Target, a cupin type-2 domain-containing protein from Bacillota: MIIVNADLVQSDNRPAVLLKTLFSEKDLDGGRAKFGVITIPPKTRVPLHGMGSHEEDEYSIVIKGSIIAGSNHQEYRMNVGDASLIPAGEEHWAYNDGDEECQIVWVLVKR

Starting binder, a nanobody (VHH): EVQLVESGGGVVQPGGSLRLSCVASRIILSMRIMAWYRQTPGNQRDWLATILRNGEGTYADSVKGRFTVSRDNAKNTVYLQMNSLRPEDTALYYCRDFVRPYWGQGTLVTVSS

The predicted pose of the binder on its target:
């Protein structure tokens, strides 16, 4: 069993969010997943411009605050306890329209 | 022992301007997402503005267009420029590392005629 405290993990250098990868493929022989937490400041869009996408499937759940998630020209409000599945290659964005931070636990899984 | 020290508060008339400063020990502010809050007696602290790592600012609706957040890396200092001040801006102002809940003593801004 491998244990990581998220408070001790340094975020990456993204300009607008605190993205922490707690586990990656390299932590297991034949590993296929990354697992982490993202913190999105108030009034902040991810990405800042355009759309995001990646070759992994993305599973996520909101654990603090709320967020507007967008994909395929549709928008969804996600509150604490709401989860999403974004298939590989699907373009997406998120916007924290509130005055408090949003925290999301995410998993990226290789196909 | 990270310490954040706010300064630059004072008494101004409505329509006036002030610039608040936030200086940190033991952290490099240019590598942080930093935020400004304010608090009136008996109320919770309200978020006002965030400065992102790339220097862009986001703002609460109540201050957008009047307040500007900025950073001076050489001085390890974050600023809040407050213009067109109103009596409802009277409060104790705090800066904070966005993730960590450290609060200093704040700096008092009073807007009165």
């Amino acid at each position: 069993m491998i244990i990581v405290n998220a408070d001790l993990v340094q975020s990456d250098n993204r300009p607008a969010v605190l993205l922490k990868t707690l586990f990656s493929e390299k932590d297991l022989d034949g590993g296929r997943a990354k697992f982490g937490v993202i913190t999105i400041p108030p009034k902040t869009r991810v990405p800042l411009h355009g759309m995001g996408s990646h070759e992994e499937d993305e599973y996520s759940i909101v654990i603090k605050g709320s967020i507007i998630a967008g994909s395929n020209h549709q928008e969804y409000r996600m509150n604490v306890g709401d989860a999403s599945l974004i298939p590989a290659g699907e373009e997406h964005w998120a916007y924290n329209d509130g005055d408090e931070e949003c925290q999301i636990v995410w998993v990226l899984v290789k196909r | 022992e990270v310490q954040l020290v706010e300064s630059g508060g004072g008494v101004v008339q409505p329509g006036g301007s002030l610039r608040l400063s936030c200086v940190a020990s033991r952290i490099i502010l240019s590598m942080r997402i930093m935020a400004w809050y304010r608090q009136t007696p008996g109320n919770q602290r309200d978020w006002l503005a965030t400065i992102l790592r790339n220097g862009e600012g986001t703002y609460a609706d109540s201050v957008k267009g009047r307040f500007t957040v900025s950073r001076d890396n050489a001085k390890n200092t974050v600023y809040l420029q407050m213009n067109s001040l109103r009596p409802e801006d009277t409060a104790l102002y705090y800066c904070r590392d966005f993730v960590r809940p450290y609060w200093g003593q704040g700096t008092l801004v009073t807007v009165s005629s």

The site comprised target loop residues Q10, S11, R14 to V17, P41, P42, L48, D99 and E101, and strand residues L18, T39, K43 and T44. The nanobody met it with all three CDRs and framework residue W47. Numbering is sequential along each chain, not an antibody scheme. All structures and binding changes here were computed, and none was observed experimentally.

The first mutant combined I33A and R53Y. In CDR1, I33 lay against target A16, V17, L18 and P41, while R53 in CDR2 hydrogen-bonded to target S11 and the backbone of the loop beyond it. The pair was predicted to destabilize the complex greatly, and no reliable binding mode emerged. Lost nonpolar bulk, lost hydrogen bonds or both may have been responsible.

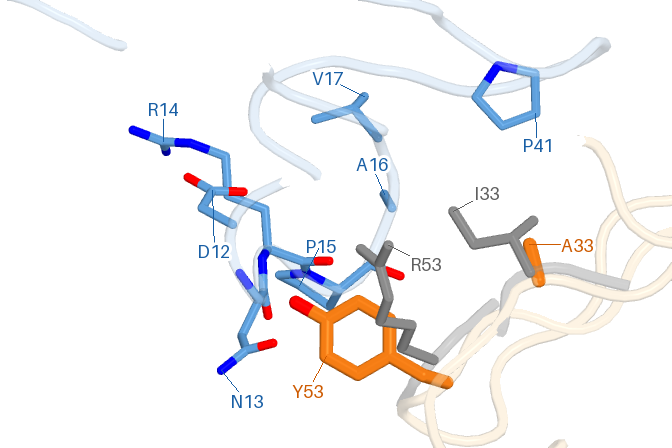
R53Y and I33A laid onto the parent's pose near target D12 to V17 and P41, with old side chains gray, new ones orange and target residues blue. In every panel, a dashed line is a polar contact in that particular model; some don't hold up in repeat predictions, and the text doesn't count them.

L52I and V99N changed a CDR2 residue touching target A16 and a CDR3 residue touching target L18. Together they were predicted to stabilize the complex, and this mutant became the parent. I52 reached target P15 as well as A16, whereas N99 only grazed target S11, L18 and K20. Binder N54 and T58 lost contacts. Isoleucine's branching may have suited the loop surface, but neither substitution was tested alone.

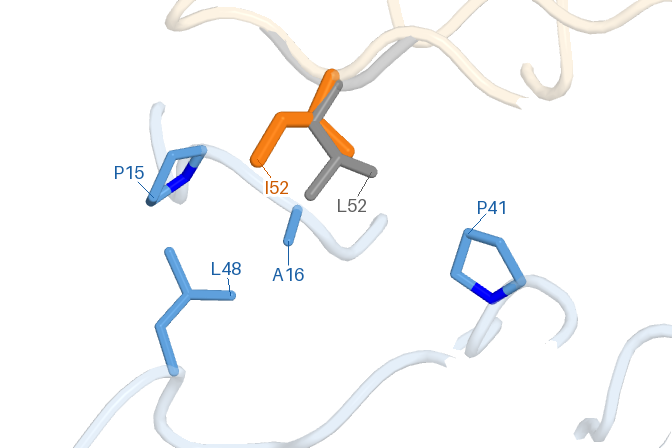
L52I beside target P15, A16, P41 and L48.

Next came I33M and N99F, replacing the isoleucine on target A16 to L18 and the asparagine loosely beside target L18. The model predicted strong destabilization and could not place the binder with confidence. A flexible methionine or a bulky ring may have fitted poorly.

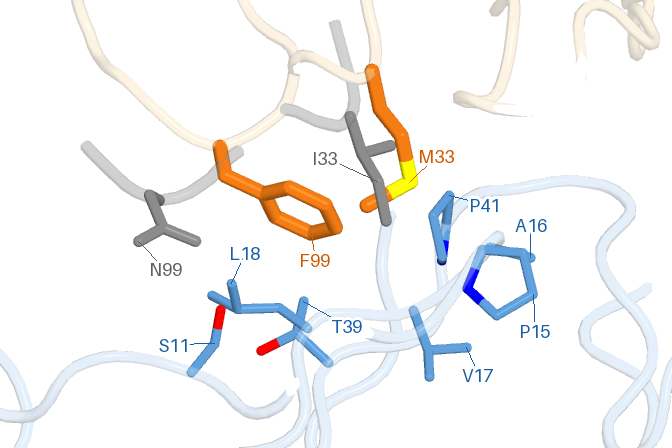
I33M and N99F with target S11, P15 to L18, T39 and P41.

T50S and R96N altered a CDR2 threonine skimming target P41 and a CDR3 arginine salt-bridged to target E101. This mutant was predicted to be far less stable in complex, and its pose was uncertain. Asparagine is short and neutral, so loss of the salt bridge was a plausible cause, though T50S could have contributed.

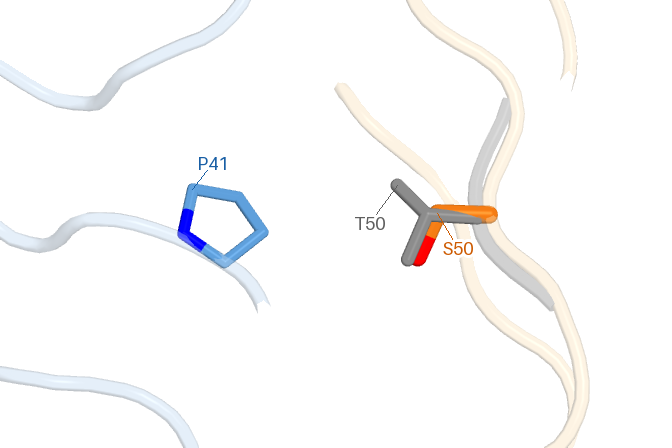
T50S laid onto the parent's pose beside target P41.

T50I, T58S and Y59N changed CDR2 residues in light contact with target P41, P42 and K43. A large destabilization was predicted. Yet I50 settled against target P41, S58 and N59 stayed near target K43, and binder D61 gained a salt bridge to that lysine. The contacts did not explain the result.

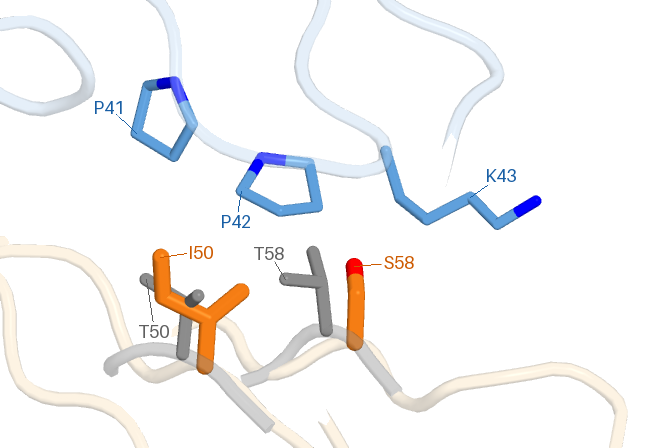
T50I and T58S near target P41, P42 and K43.

Another mutant carried R53I, F98L and N99S. R53 bonded to target S11, R14 and P15; F98 in CDR3 lay against target L18, P41, P42 and E101; and N99 brushed target L18. The substitutions were predicted to destabilize the complex severely, leaving no dependable pose. Removing the arginine's hydrogen bonds and the aromatic ring together may have left too little to hold the binder.

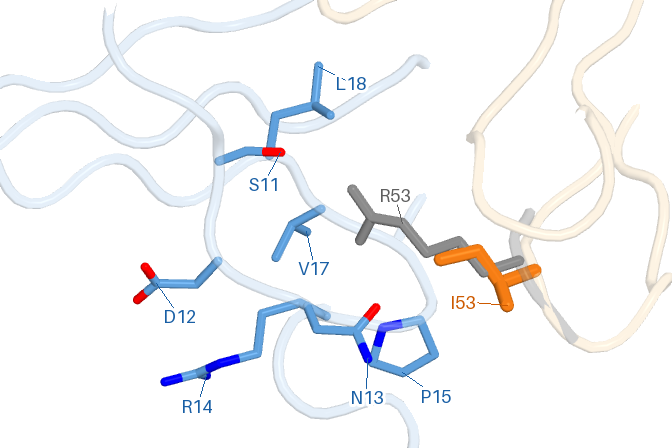
R53I beside target S11 to P15, V17 and L18.

I33W, F98E and N99F replaced the side chains covering target A16 to L18, P41 and P42, along with the lightly engaged asparagine. Again the prediction was a far less stable complex with no trustworthy placement. Tryptophan may have crowded the loop, and glutamate would have put a negative charge near target E101.

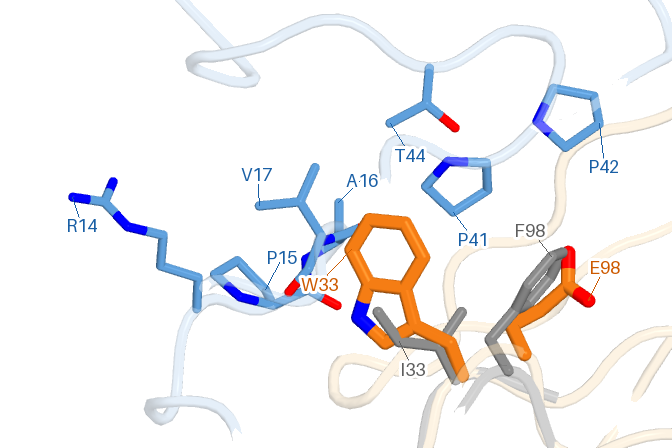
F98E and I33W laid onto the parent's pose near target R14 to V17, P41, P42 and T44.

T58M and N99I put hydrophobic side chains at positions that had only grazed target P42 and K43, and target S11, L18 and K20, respectively. They were predicted to destabilize the complex markedly. M58 rested on target K43 and I99 on target L18, but binder I33 lost L18 and R53 lost its bond to target S11. The new contacts may have come at the expense of existing ones.

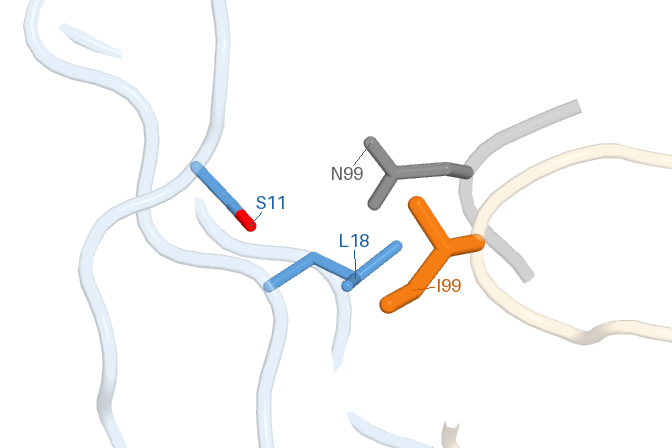
N99I beside target S11 and L18.

I33L, T58I and Y59R changed the isoleucine on target A16 to L18 and the residues skirting target K43. Predicted stability was essentially unchanged, and the parent was kept. L33 preserved the same contacts, I58 leaned on target K43, and R59 made no lasting contact. An aliphatic side chain of equal size seemed acceptable at 33.

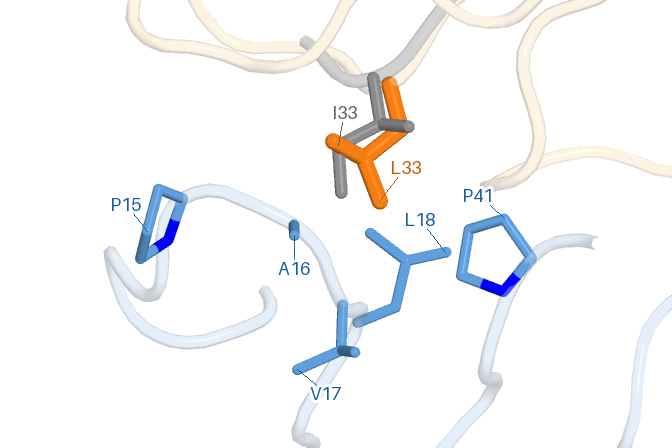
I33L with target P15 to L18 and P41.

L29I changed a CDR1 residue with no steady target contact, and T58N changed the threonine at the edge of target P42 and K43. The pair was predicted to stabilize the complex and was carried forward. N58 lay against target K43 and hydrogen-bonded to its backbone, while I29 remained disengaged and binder F98 lost target L18. The amide's new bond was the likeliest explanation, although an indirect effect of L29I remained possible.

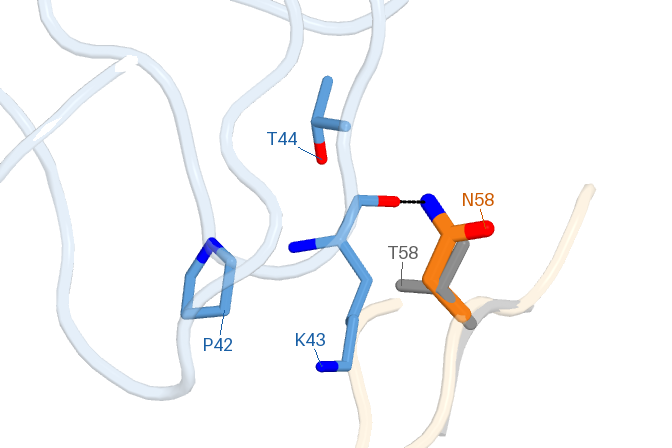
T58N beside target P42, K43 and T44.

M31L and R32H, at CDR1 positions without steady contacts, accompanied R53T, which removed the arginine bonded to target S11, R14, P15 and V17. The predicted effect was about neutral, so the parent stayed. T53 kept the backbone-to-backbone bond with target P15 and made a further bond to its backbone, and binder I33 also reached P15. The arginine's long reach was apparently dispensable in this combination.

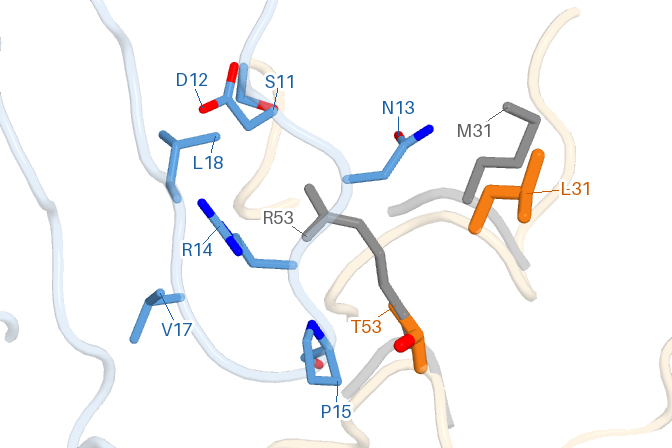
R53T and M31L, with target S11 to P15, V17 and L18.

R53K and Y59R replaced the same loop-binding arginine and the tyrosine previously seen near target K43. This pair was predicted to destabilize the complex substantially. K53 bonded to the backbone of target D12, R14 and P15 but not to S11 or V17, R59 made no steady contact, and binder I52 lost target L48. Y59R had appeared in a neutral mutant, which cast some suspicion on lysine. Keeping the charge at 53 was not enough.

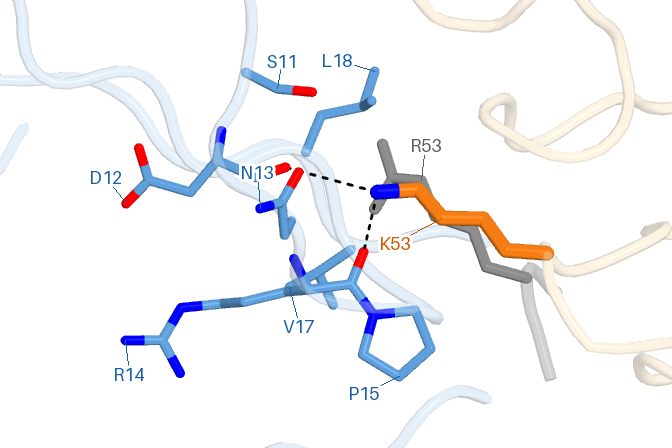
R53K beside target S11 to P15, V17 and L18.

R53N and N58D changed the residues hydrogen-bonded to the target's S11 to V17 loop and K43 backbone. A much less stable complex was predicted, with no well-defined pose. Aspartate cannot donate a hydrogen bond as the amide can, which may have mattered more than any attraction to the lysine. The share due to R53N was unknown.

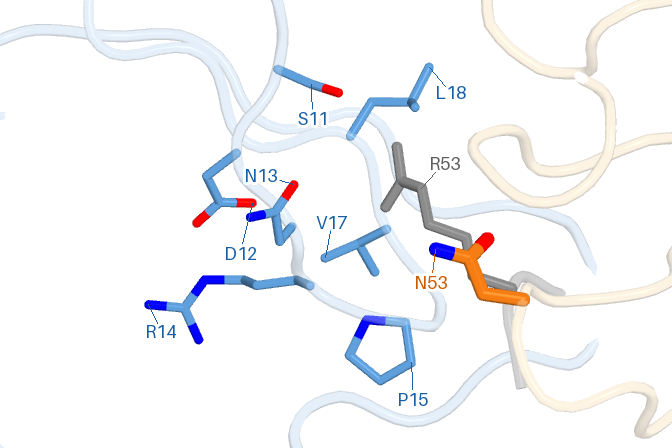
R53N laid onto the parent's pose near target S11 to P15, V17 and L18.

R32H and R53T were then combined with P101G in CDR3. Of the old residues, only R53 held the target steadily, at S11, R14, P15 and V17. This mutant was predicted to stabilize the complex and became the parent. T53 rested on target P15 and kept the backbone bond, H32 and G101 made no steady contact, and binder F98 lost target P42. The contacts offered no explanation. Comparison with the neutral M31L, R32H, R53T mutant suggested that glycine let CDR3 settle better, or that M31L had carried a cost.

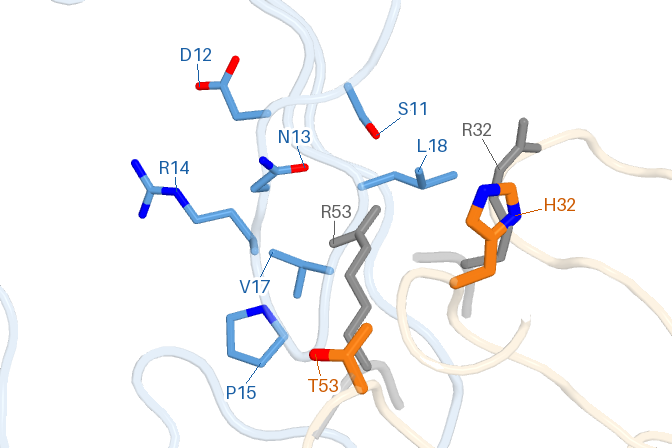
R53T and R32H, with target S11 to P15, V17 and L18.

I33D and F98Y altered the residues covering target P15 to V17 and target T39, P41 and E101. They were predicted to destabilize the complex heavily, and the binder's position became uncertain. Burying a carboxylate against a nonpolar surface was probably costly, and tyrosine's hydroxyl could not be judged separately.

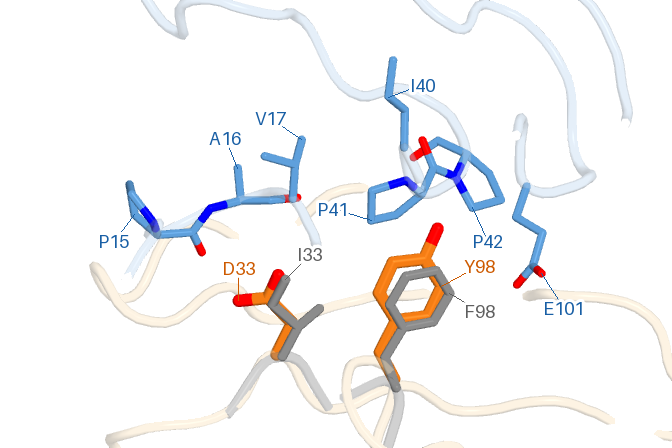
F98Y and I33D laid onto the parent's pose near target P15 to V17, I40 to P42 and E101.

I52L and N99G replaced the isoleucine against target A16 and L48 and the asparagine now resting on target L18. The prediction was a large loss of stability. L52 retained only target A16, and G99 scarcely reached target L18 and K20. Thinner coverage of these leucines may have outweighed a new bond from binder N58 to target T44 and the return of F98 to target P42.

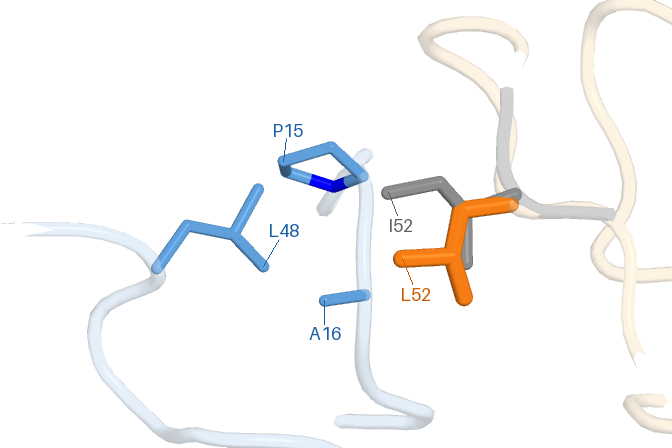
I52L beside target P15, A16 and L48.

F98S and N99F exchanged the ring on target T39, P41 and E101 for one at the position touching target L18. This was predicted to destabilize the complex sharply. The pose shifted, with F99 meeting target A6, D7, L18 and K20 and S98 keeping only target E101. Binder I33 lost target A16, I52 lost target L48, and T53 lost its backbone bond to target P15. The new ring apparently could not replace the old anchoring.

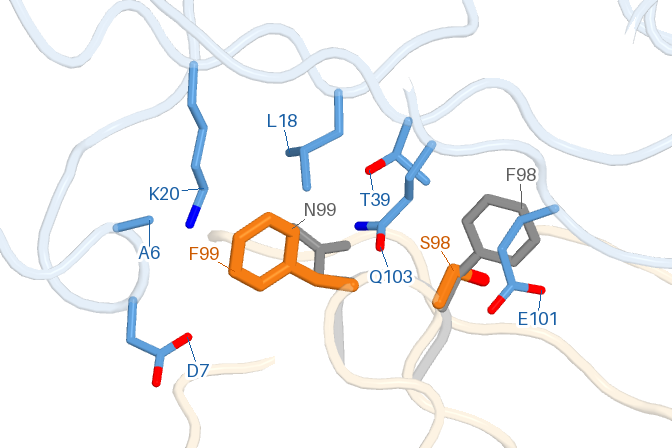
N99F and F98S, with the old binder laid onto the new pose, near target A6, D7, L18, K20, T39, E101 and Q103.

I33V and N54Q shortened the side chain on target P15 to V17 and lengthened one that skimmed target L48. The complex was predicted to be greatly destabilized. V33 touched only target A16, while Q54 reached target P15. Valine may have been too small to cover the loop, though glutamine could also have disturbed it.

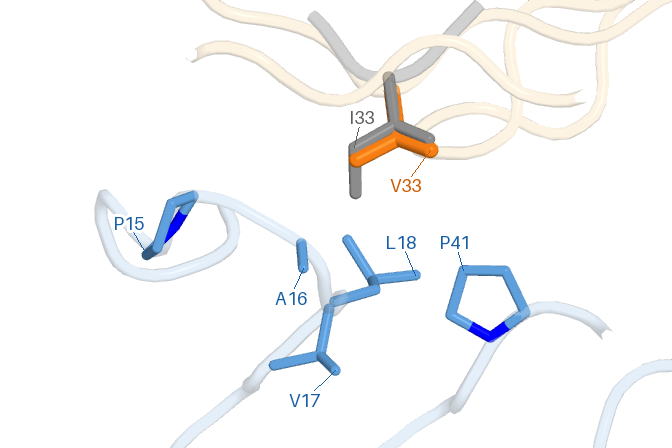
I33V with target P15 to L18 and P41.

The best design carried L29I, R32H, L52I, R53T, T58N, V99N and P101G. It was predicted to form a far more stable complex than the starting nanobody, with a confidently modelled interface.

Final sequence: EVQLVESGGGVVQPGGSLRLSCVASRIIISMHIMAWYRQTPGNQRDWLATIITNGEGNYADSVKGRFTVSRDNAKNTVYLQMNSLRPEDTALYYCRDFNRGYWGQGTLVTVSS

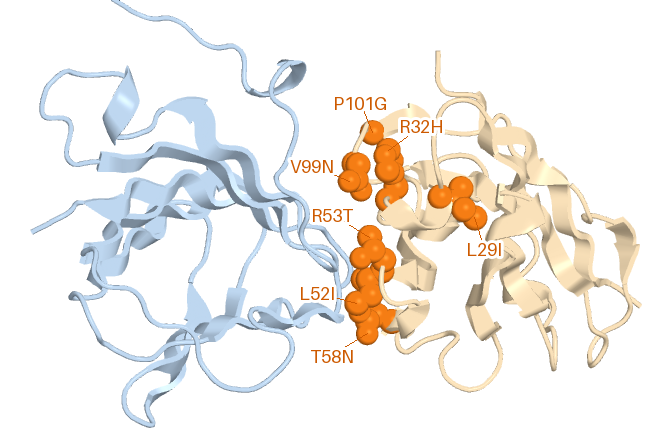
The whole final complex, with the target pale blue, the binder pale orange and side chains that differ from the start as orange spheres.

The predictions favored close nonpolar coverage of the target's P15 to V17 loop, using isoleucine or perhaps leucine at binder position 33 and isoleucine at 52, which also reached target L48. Position 53 kept a backbone bond to target P15, with threonine or arginine as its side chain. Binder F98 covered target T39, P41 and E101, R96 paired with E101, and the never-varied W47 lay against target P42, K43 and D99. Asparagine was favored at 58, bonding to the target's K43 backbone, and at 99, beside target L18.

The predictions argued against smaller, bulkier or charged residues at 33, replacing F98 or R96, aspartate at 58, and large hydrophobic residues at 99. Added contacts alone did not ensure better predicted stability. Because every mutant combined substitutions, these preferences remained inferences about individual positions.